Biochemist: The target is a DUF4176 domain-containing protein from Allobaculum stercoricanis: MKDFLPLGTIVTLKGGSKRVMIVGRLQQETNNQMIYDYSAVCWPEGMIDSKQVYLFNHEDLAMIWFIGYQDQEEFEVRASLERECSKLNRQSTSL

The starting nanobody is: QVQLVESGGGLVQAGGSLRLSCAVSGRTVSDYGIGWFRQAPGKEREFVAGIYKDDGSTYVADSAKGRFTISRDNAKNSVYLQMDSLKPEDTALYYCAAVASAAIIGLESEYFYDYWGQGTQVTVSS

Modelled complex:
Amino acid sequence: MKDFLPLGTIVTLKGGSKRVMIVGRLQQETNNQMIYDYSAVCWPEGMIDSKQVYLFNHEDLAMIWFIGYQDQEEFEVRASLERECSKLNRQSTSL
Amino acid sequence: QVQLVESGGGLVQAGGSLRLSCAVSGRTVSDYGIGWFRQAPGKEREFVAGIYKDDGSTYVADSAKGRFTISRDNAKNSVYLQMDSLKPEDTALYYCAAVASAAIIGLESEYFYDYWGQGTQVTVSS
């Protein structure tokens, strides 16, 4: 079971150089029907247009630059997401 | 350091075919989503086709649908763009680009891509 990072967390991905900010969790890509741990936008640009969203899994992270805001509401949502992740039995073959 | 090198461009008559190659060095091609872009003189760079990192599914721009096919060969650490039924409008400098994300919504945006090749020229004569 993976510990989801809170929204607003800023990371870089393995093999990449651009910092991105997490804006969604447990996100489905409609083209390939895959479910990903995170959706993110470019840092610091944000959502330059509605089509600029990265999708990746926790295993793809290289470095955490900033951890987003966390409070009781976020913890409750995080717990719900972890339950949904378990039900989906989602697996990544990431290296 | 990841490097991308395109090859396979050239002069071809309308209706002809070309296969472009994008050789990846420094890391494994399957670590990346790969997109092909093109730029005609005096125009903005535009998306042509892309291939997703994880499952190898593909997405082709409307202007190239039915004519272009993108594929990946992990053994050769390369991505290919097969271009059939070429038209003069396809004349452009073709670039491959790589992004570390498992997938990208809106593959058309060049701002997503971390690494770019130098390009290979395709010229389609009438």

Where is the site?

Structural biologist: It spans the target's K14–K18 loop, the E29–Y36 stretch, and I48–D60, which includes the Y54–F56 strand. Numbering is sequential along each chain; replaced residues are the nanobody's, and their contact partners are the target's. Structures and binding effects here are model predictions, so experiments might disagree.

Biochemist: In CDR3, V99 rests on Y54 and G106 grazes K51. My budget covers only predicted gains. Does V99M/G106Q qualify?

Structural biologist: It doesn't; predicted binding drops, and the starting design remains our reference. The mutant has no reliable pose. Either larger side chain might crowd the interface.

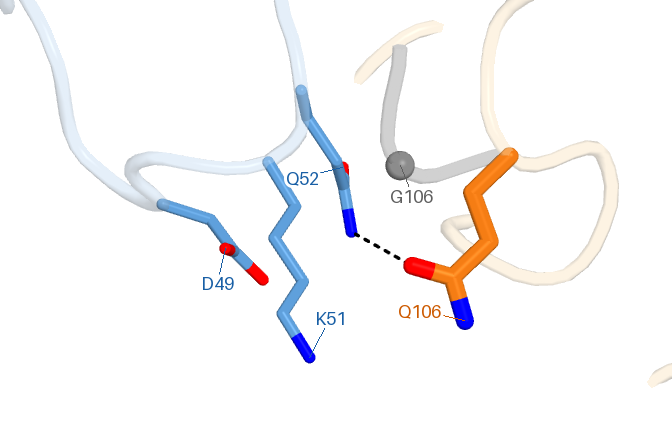
G106Q near target D49, K51 and Q52, with the old side chain gray, the new one orange and target residues blue. Throughout, dashed lines are the polar contacts of just the one model drawn; the text follows the consensus of the predictions, so the two can differ.

Biochemist: Also in CDR3, D114 lies against G16 and hydrogen-bonds to the S17 and K18 backbone, while Y115 bonds to G15's backbone. Is D114N/Y115G better or worse?

Structural biologist: Worse, the prediction says, with no dependable pose. Losing the charge or the ring could loosen the hold on that loop.

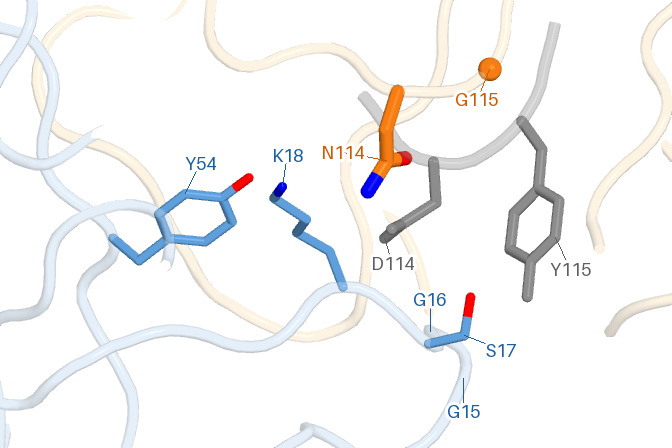
D114N/Y115G beside target G15–K18 and Y54.

Biochemist: Y52 in CDR2 brushes E29 and N31. F112 in CDR3 covers K51–Y54, its backbone bonding to Y54. Does binding rise after Y52N/F112M?

Structural biologist: Yes, predicted binding rises sharply, making this the reference. N52 has no lasting contact, while M112 retains the Q52–Y54 packing and the backbone bond. Flexible methionine may fit better, though this pair can't assign credit.

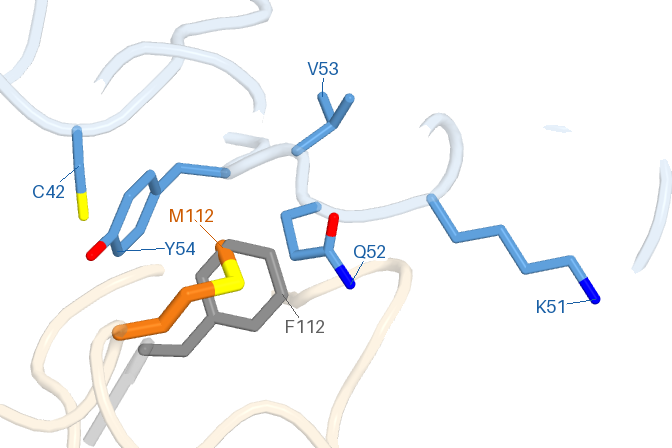
F112M against target C42 and K51–Y54.

Biochemist: CDR2's K53 initially formed a salt bridge with D60, but now hardly reaches it. Does K53R earn a place?

Structural biologist: It does; modelled binding goes up, and we keep it. R53 restores the bridge, probably because its longer reach and broad guanidinium group suit the carboxylate.

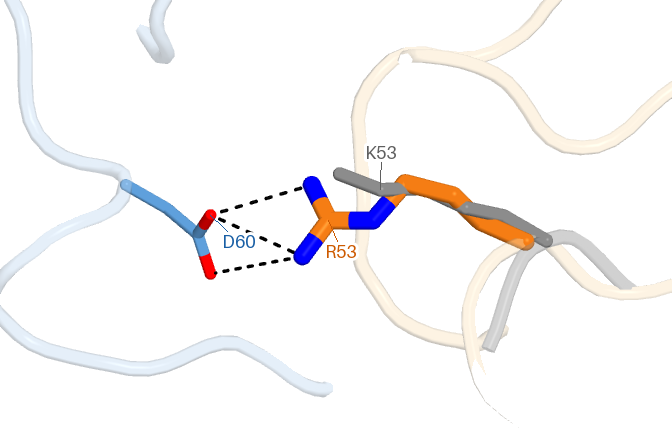
K53R facing target D60.

Biochemist: In CDR3, A100 skims L13–G16, I105 pairs backbones with V53 and touches L55, and G106 grazes K51. Y111 contacts C42 and I48 and bonds to K18 and Q52. Which way does A100V/I105G/G106A/Y111N go?

Structural biologist: Toward better predicted binding, so all four join the reference. V100 packs against L13, G15 and G16, G105 and A106 make only glancing contact, and N111 retains the Q52 bond. Nanobody D54 and I104 gain bonds to target Y36 and E29. The loop seems to resettle, with no single replacement clearly responsible.

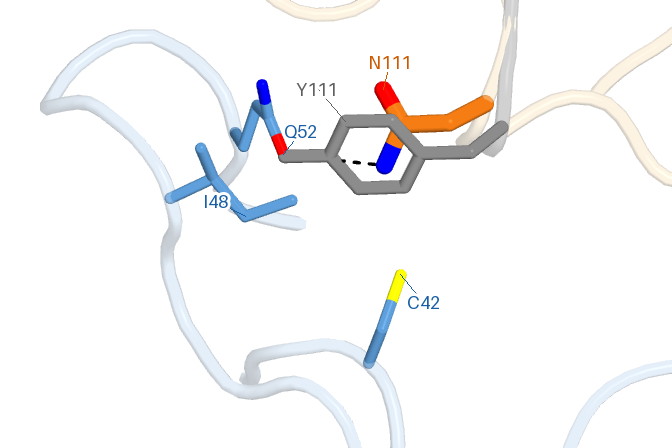
Y111N near target C42, I48 and Q52.

Biochemist: R27 in CDR1 leans on G15, R53 bridges to D60, G105 skims K51, and D114 bonds to S17 and K18. Does R27Y/R53F/G105V/D114L raise binding?

Structural biologist: No, predicted binding falls steeply, and no convincing pose emerges. Phenylalanine and leucine cannot supply the polar side-chain bonds they displace, a plausible cause among four changes.

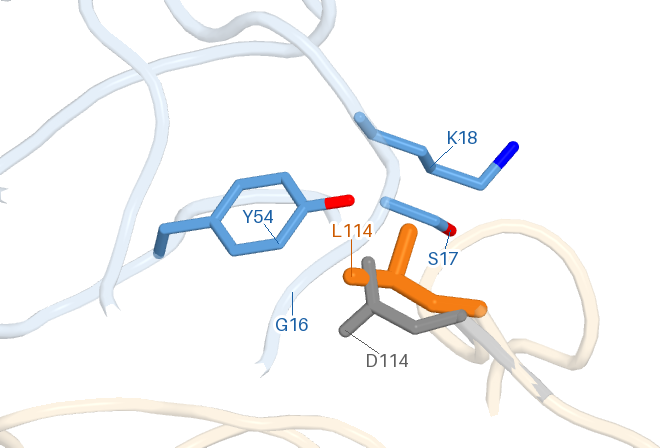
D114L laid onto the earlier design's pose, near target G16–K18 and Y54.

Biochemist: CDR3's S101 touches Y54 and bonds to L55's backbone, and N111 bonds to Q52. Does S101K/N111D make the cut?

Structural biologist: It doesn't; computed binding is far weaker. K101 reaches L13 and F56 and bridges to D60, while D111 trades Q52 for a backbone bond to K18. Nanobody A102 loses its hold on target Y36 and L55, which may outweigh the new contacts.

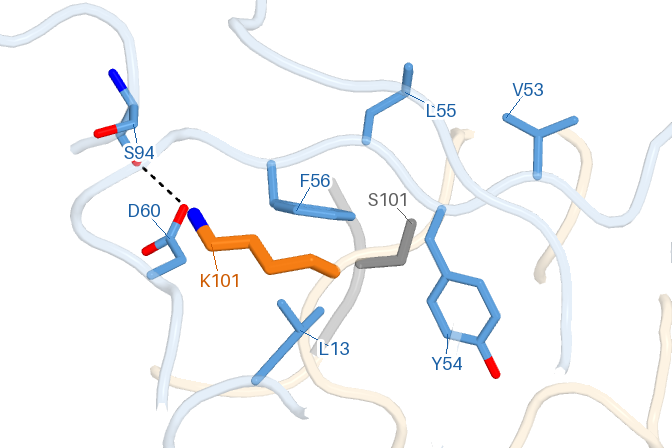
S101K among target L13, V53–F56 and D60.

Biochemist: In CDR3, E108 forms a salt bridge with K51, S109 and N111 contact Q52, and D114 grips G16–K18. Is E108S/S109G/N111Q/D114T better or worse?

Structural biologist: Much worse, as modelled. Q111 still bonds to Q52, but S108 and G109 only brush it, and T114 scarcely meets the loop. Removing both carboxylates probably costs two anchors.

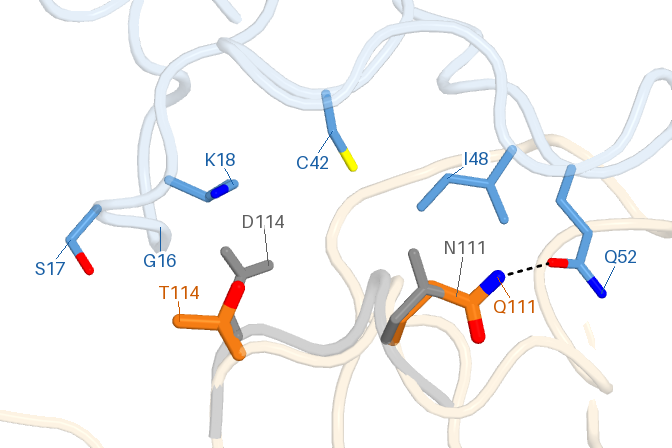
D114T and N111Q near target G16–K18, C42, I48 and Q52.

Biochemist: R27 rests against G15. Does binding rise with R27K alone?

Structural biologist: No, it is predicted to fall. K27 hardly touches G15. Since the charge is unchanged, arginine's reach and flat tip probably matter against this exposed backbone.

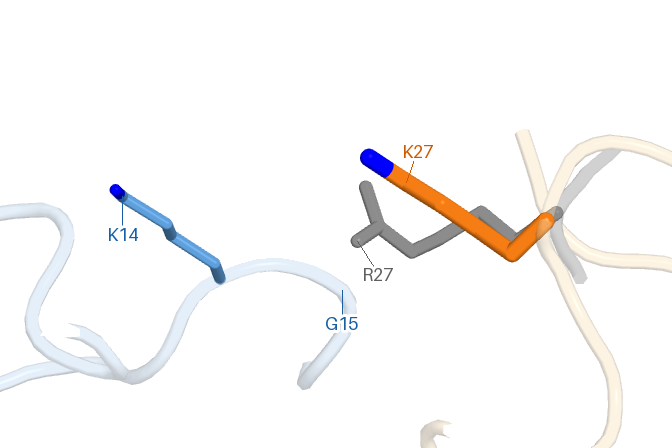
R27K beside target K14 and G15.

Biochemist: CDR1's Y32 lies on G15 and bonds to its backbone. Is Y32R worth making?

Structural biologist: It isn't; predicted binding drops heavily, with no trustworthy pose. Arginine can donate hydrogen bonds, but probably cannot mimic a rigid ring that covers glycine while positioning a hydroxyl.

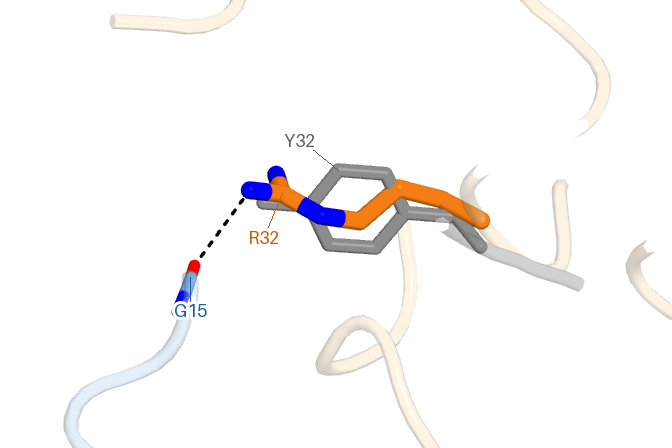
Y32R beside target G15.

Biochemist: CDR2's D54 contacts M34 and bonds to Y36. N111 bonds to Q52, Y113 grazes K18, and D114 holds G16–K18. How does D54S/N111E/Y113M/D114N fare?

Structural biologist: Far worse in the prediction, and its placement is uncertain. Several hydrogen-bonding residues change together, so none can be singled out.

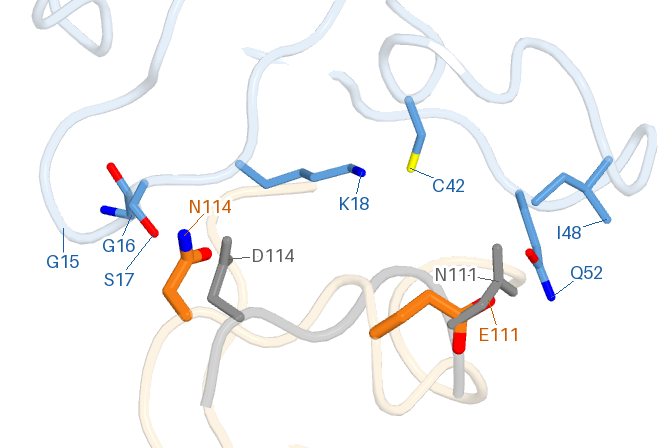
D114N and N111E near target G15–K18, C42, I48 and Q52.

Biochemist: M112 lies along Q52–Y54, its backbone bonded to Y54. Does the reversion M112F raise binding?

Structural biologist: No, modelled binding falls sharply. F112 keeps V53 and Y54 but loses Q52, and the nanobody's E108–K51 bridge and N111–Q52 bond disappear. The rigid ring may displace its neighbours, which supports methionine's part in the earlier gain.

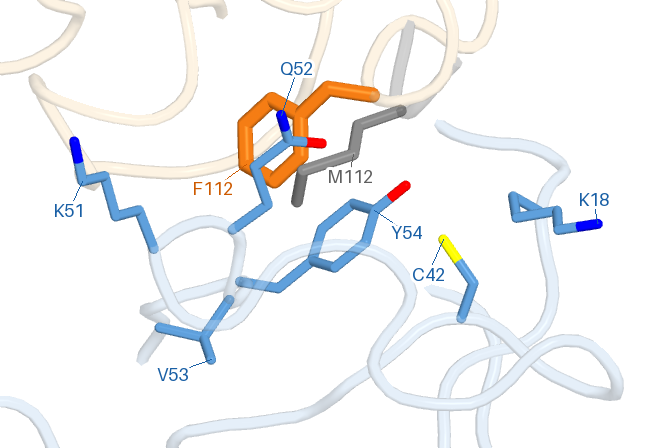
M112F near target K18, C42 and K51–Y54.

Biochemist: V99 now only grazes Y54, while V100 sits against L13, G15 and G16. Does V99T/V100A qualify?

Structural biologist: It doesn't; predicted binding is essentially flat, so the reference stands. T99 has no persistent contact and A100 keeps only L13. The contacts don't explain why these losses are tolerated.

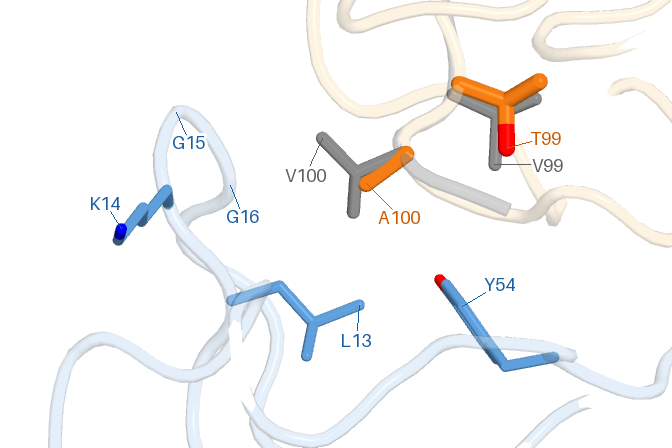
V99T/V100A near target L13–G16 and Y54.

Biochemist: Back to M112, lying along Q52–Y54: is M112Y better or worse?

Structural biologist: Far worse, by prediction. Y112 reaches C42 and I48 and bonds to Q52's backbone, yet nanobody A102 and A103 lose their packing against target L55. As with phenylalanine, a ring here seems to disturb the rest of CDR3.

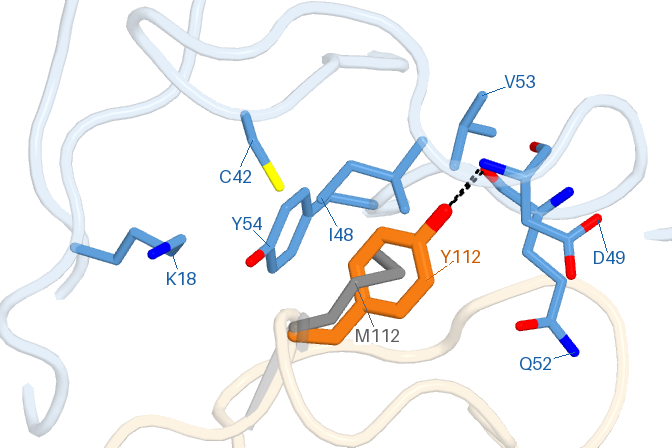
M112Y among target K18, C42, I48 and Q52–Y54.

Biochemist: V100 contacts L13, G15 and G16, and S109 touches Q52. Does binding rise after V100A/S109N?

Structural biologist: No, computed binding falls. A100 only skims the loop. N109 still meets Q52, but the nanobody's N111–Q52 and I104–E29 bonds go. V100A was tolerated alongside V99T, so asparagine is suspect, though not isolated.

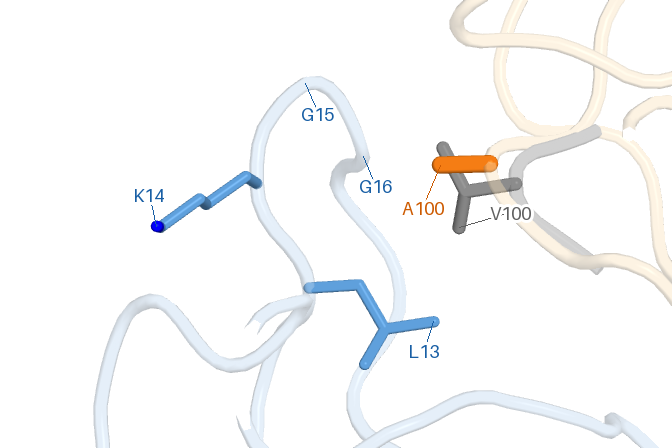
V100A beside target L13–G16.

Biochemist: Y115 covers G15–S17 and bonds to the backbone of G15 and G16. Does Y115H merit the budget?

Structural biologist: It does; predicted binding goes up, and this becomes the reference. H115 retains only the G15 bond. Backbone pairing shifts, with nanobody S101 replacing A102 opposite target L55, and A103 pairing with V53. The smaller ring may let CDR3 settle better; its own contacts don't explain the gain.

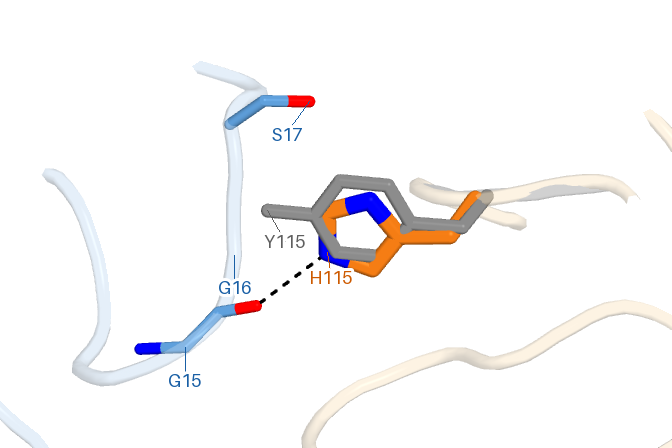
Y115H beside target G15–S17.

Biochemist: D114 still touches G16 and bonds to the S17 and K18 backbone. Is D114Y better or worse?

Structural biologist: Much worse, the model says. Y114 contacts K18 and bonds to Y54, but abandons the loop's backbone. A compact carboxylate probably accepts bonds from those amides in a way tyrosine cannot.

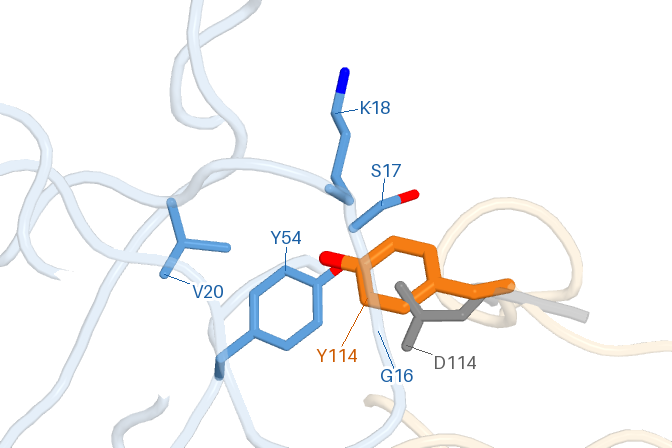
D114Y near target G16–K18, V20 and Y54.

Biochemist: Which design comes out best overall?

Structural biologist: The one carrying Y52N/K53R/A100V/I105G/G106A/Y111N/F112M/Y115H, with a confidently modelled interface and far better predicted binding than the start: QVQLVESGGGLVQAGGSLRLSCAVSGRTVSDYGIGWFRQAPGKEREFVAGINRDDGSTYVADSAKGRFTISRDNAKNSVYLQMDSLKPEDTALYYCAAVVSAAIGALESENMYDHWGQGTQVTVSS

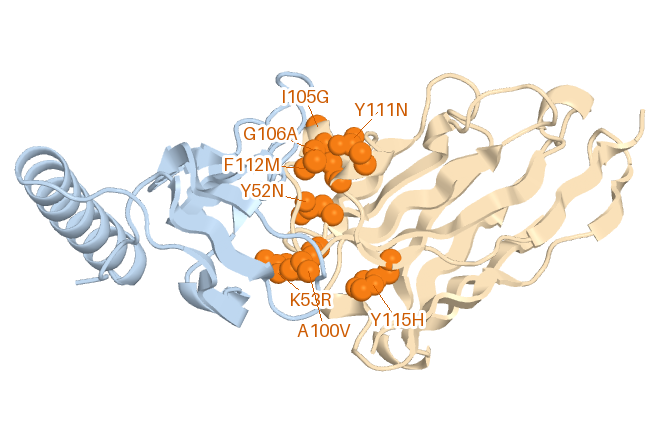
The final complex, target pale blue and nanobody pale orange, with side chains that differ from the start as orange spheres.

Biochemist: So what does this target want from a binder?

Structural biologist: At the target's G15–K18 loop, the predictions favor partners for exposed backbone: arginine at nanobody position 27, tyrosine at 32, aspartate at 114, and histidine over tyrosine at 115. Every mutant replacing D114 fares worse, though only D114Y isolates it.

Along target V53–L55, they favor backbone pairing through small residues at 101 and 103, with flexible methionine at 112. Around the edges, they favor R53 facing target D60 and, on less direct evidence, retaining D54, E108 and N111 opposite target Y36, K51 and Q52.

Avoid aromatic rings at 112 and 114, and be wary of stripping out those polar anchors. Extra contacts from a large side chain can come at the expense of CDR3's fit along the strand.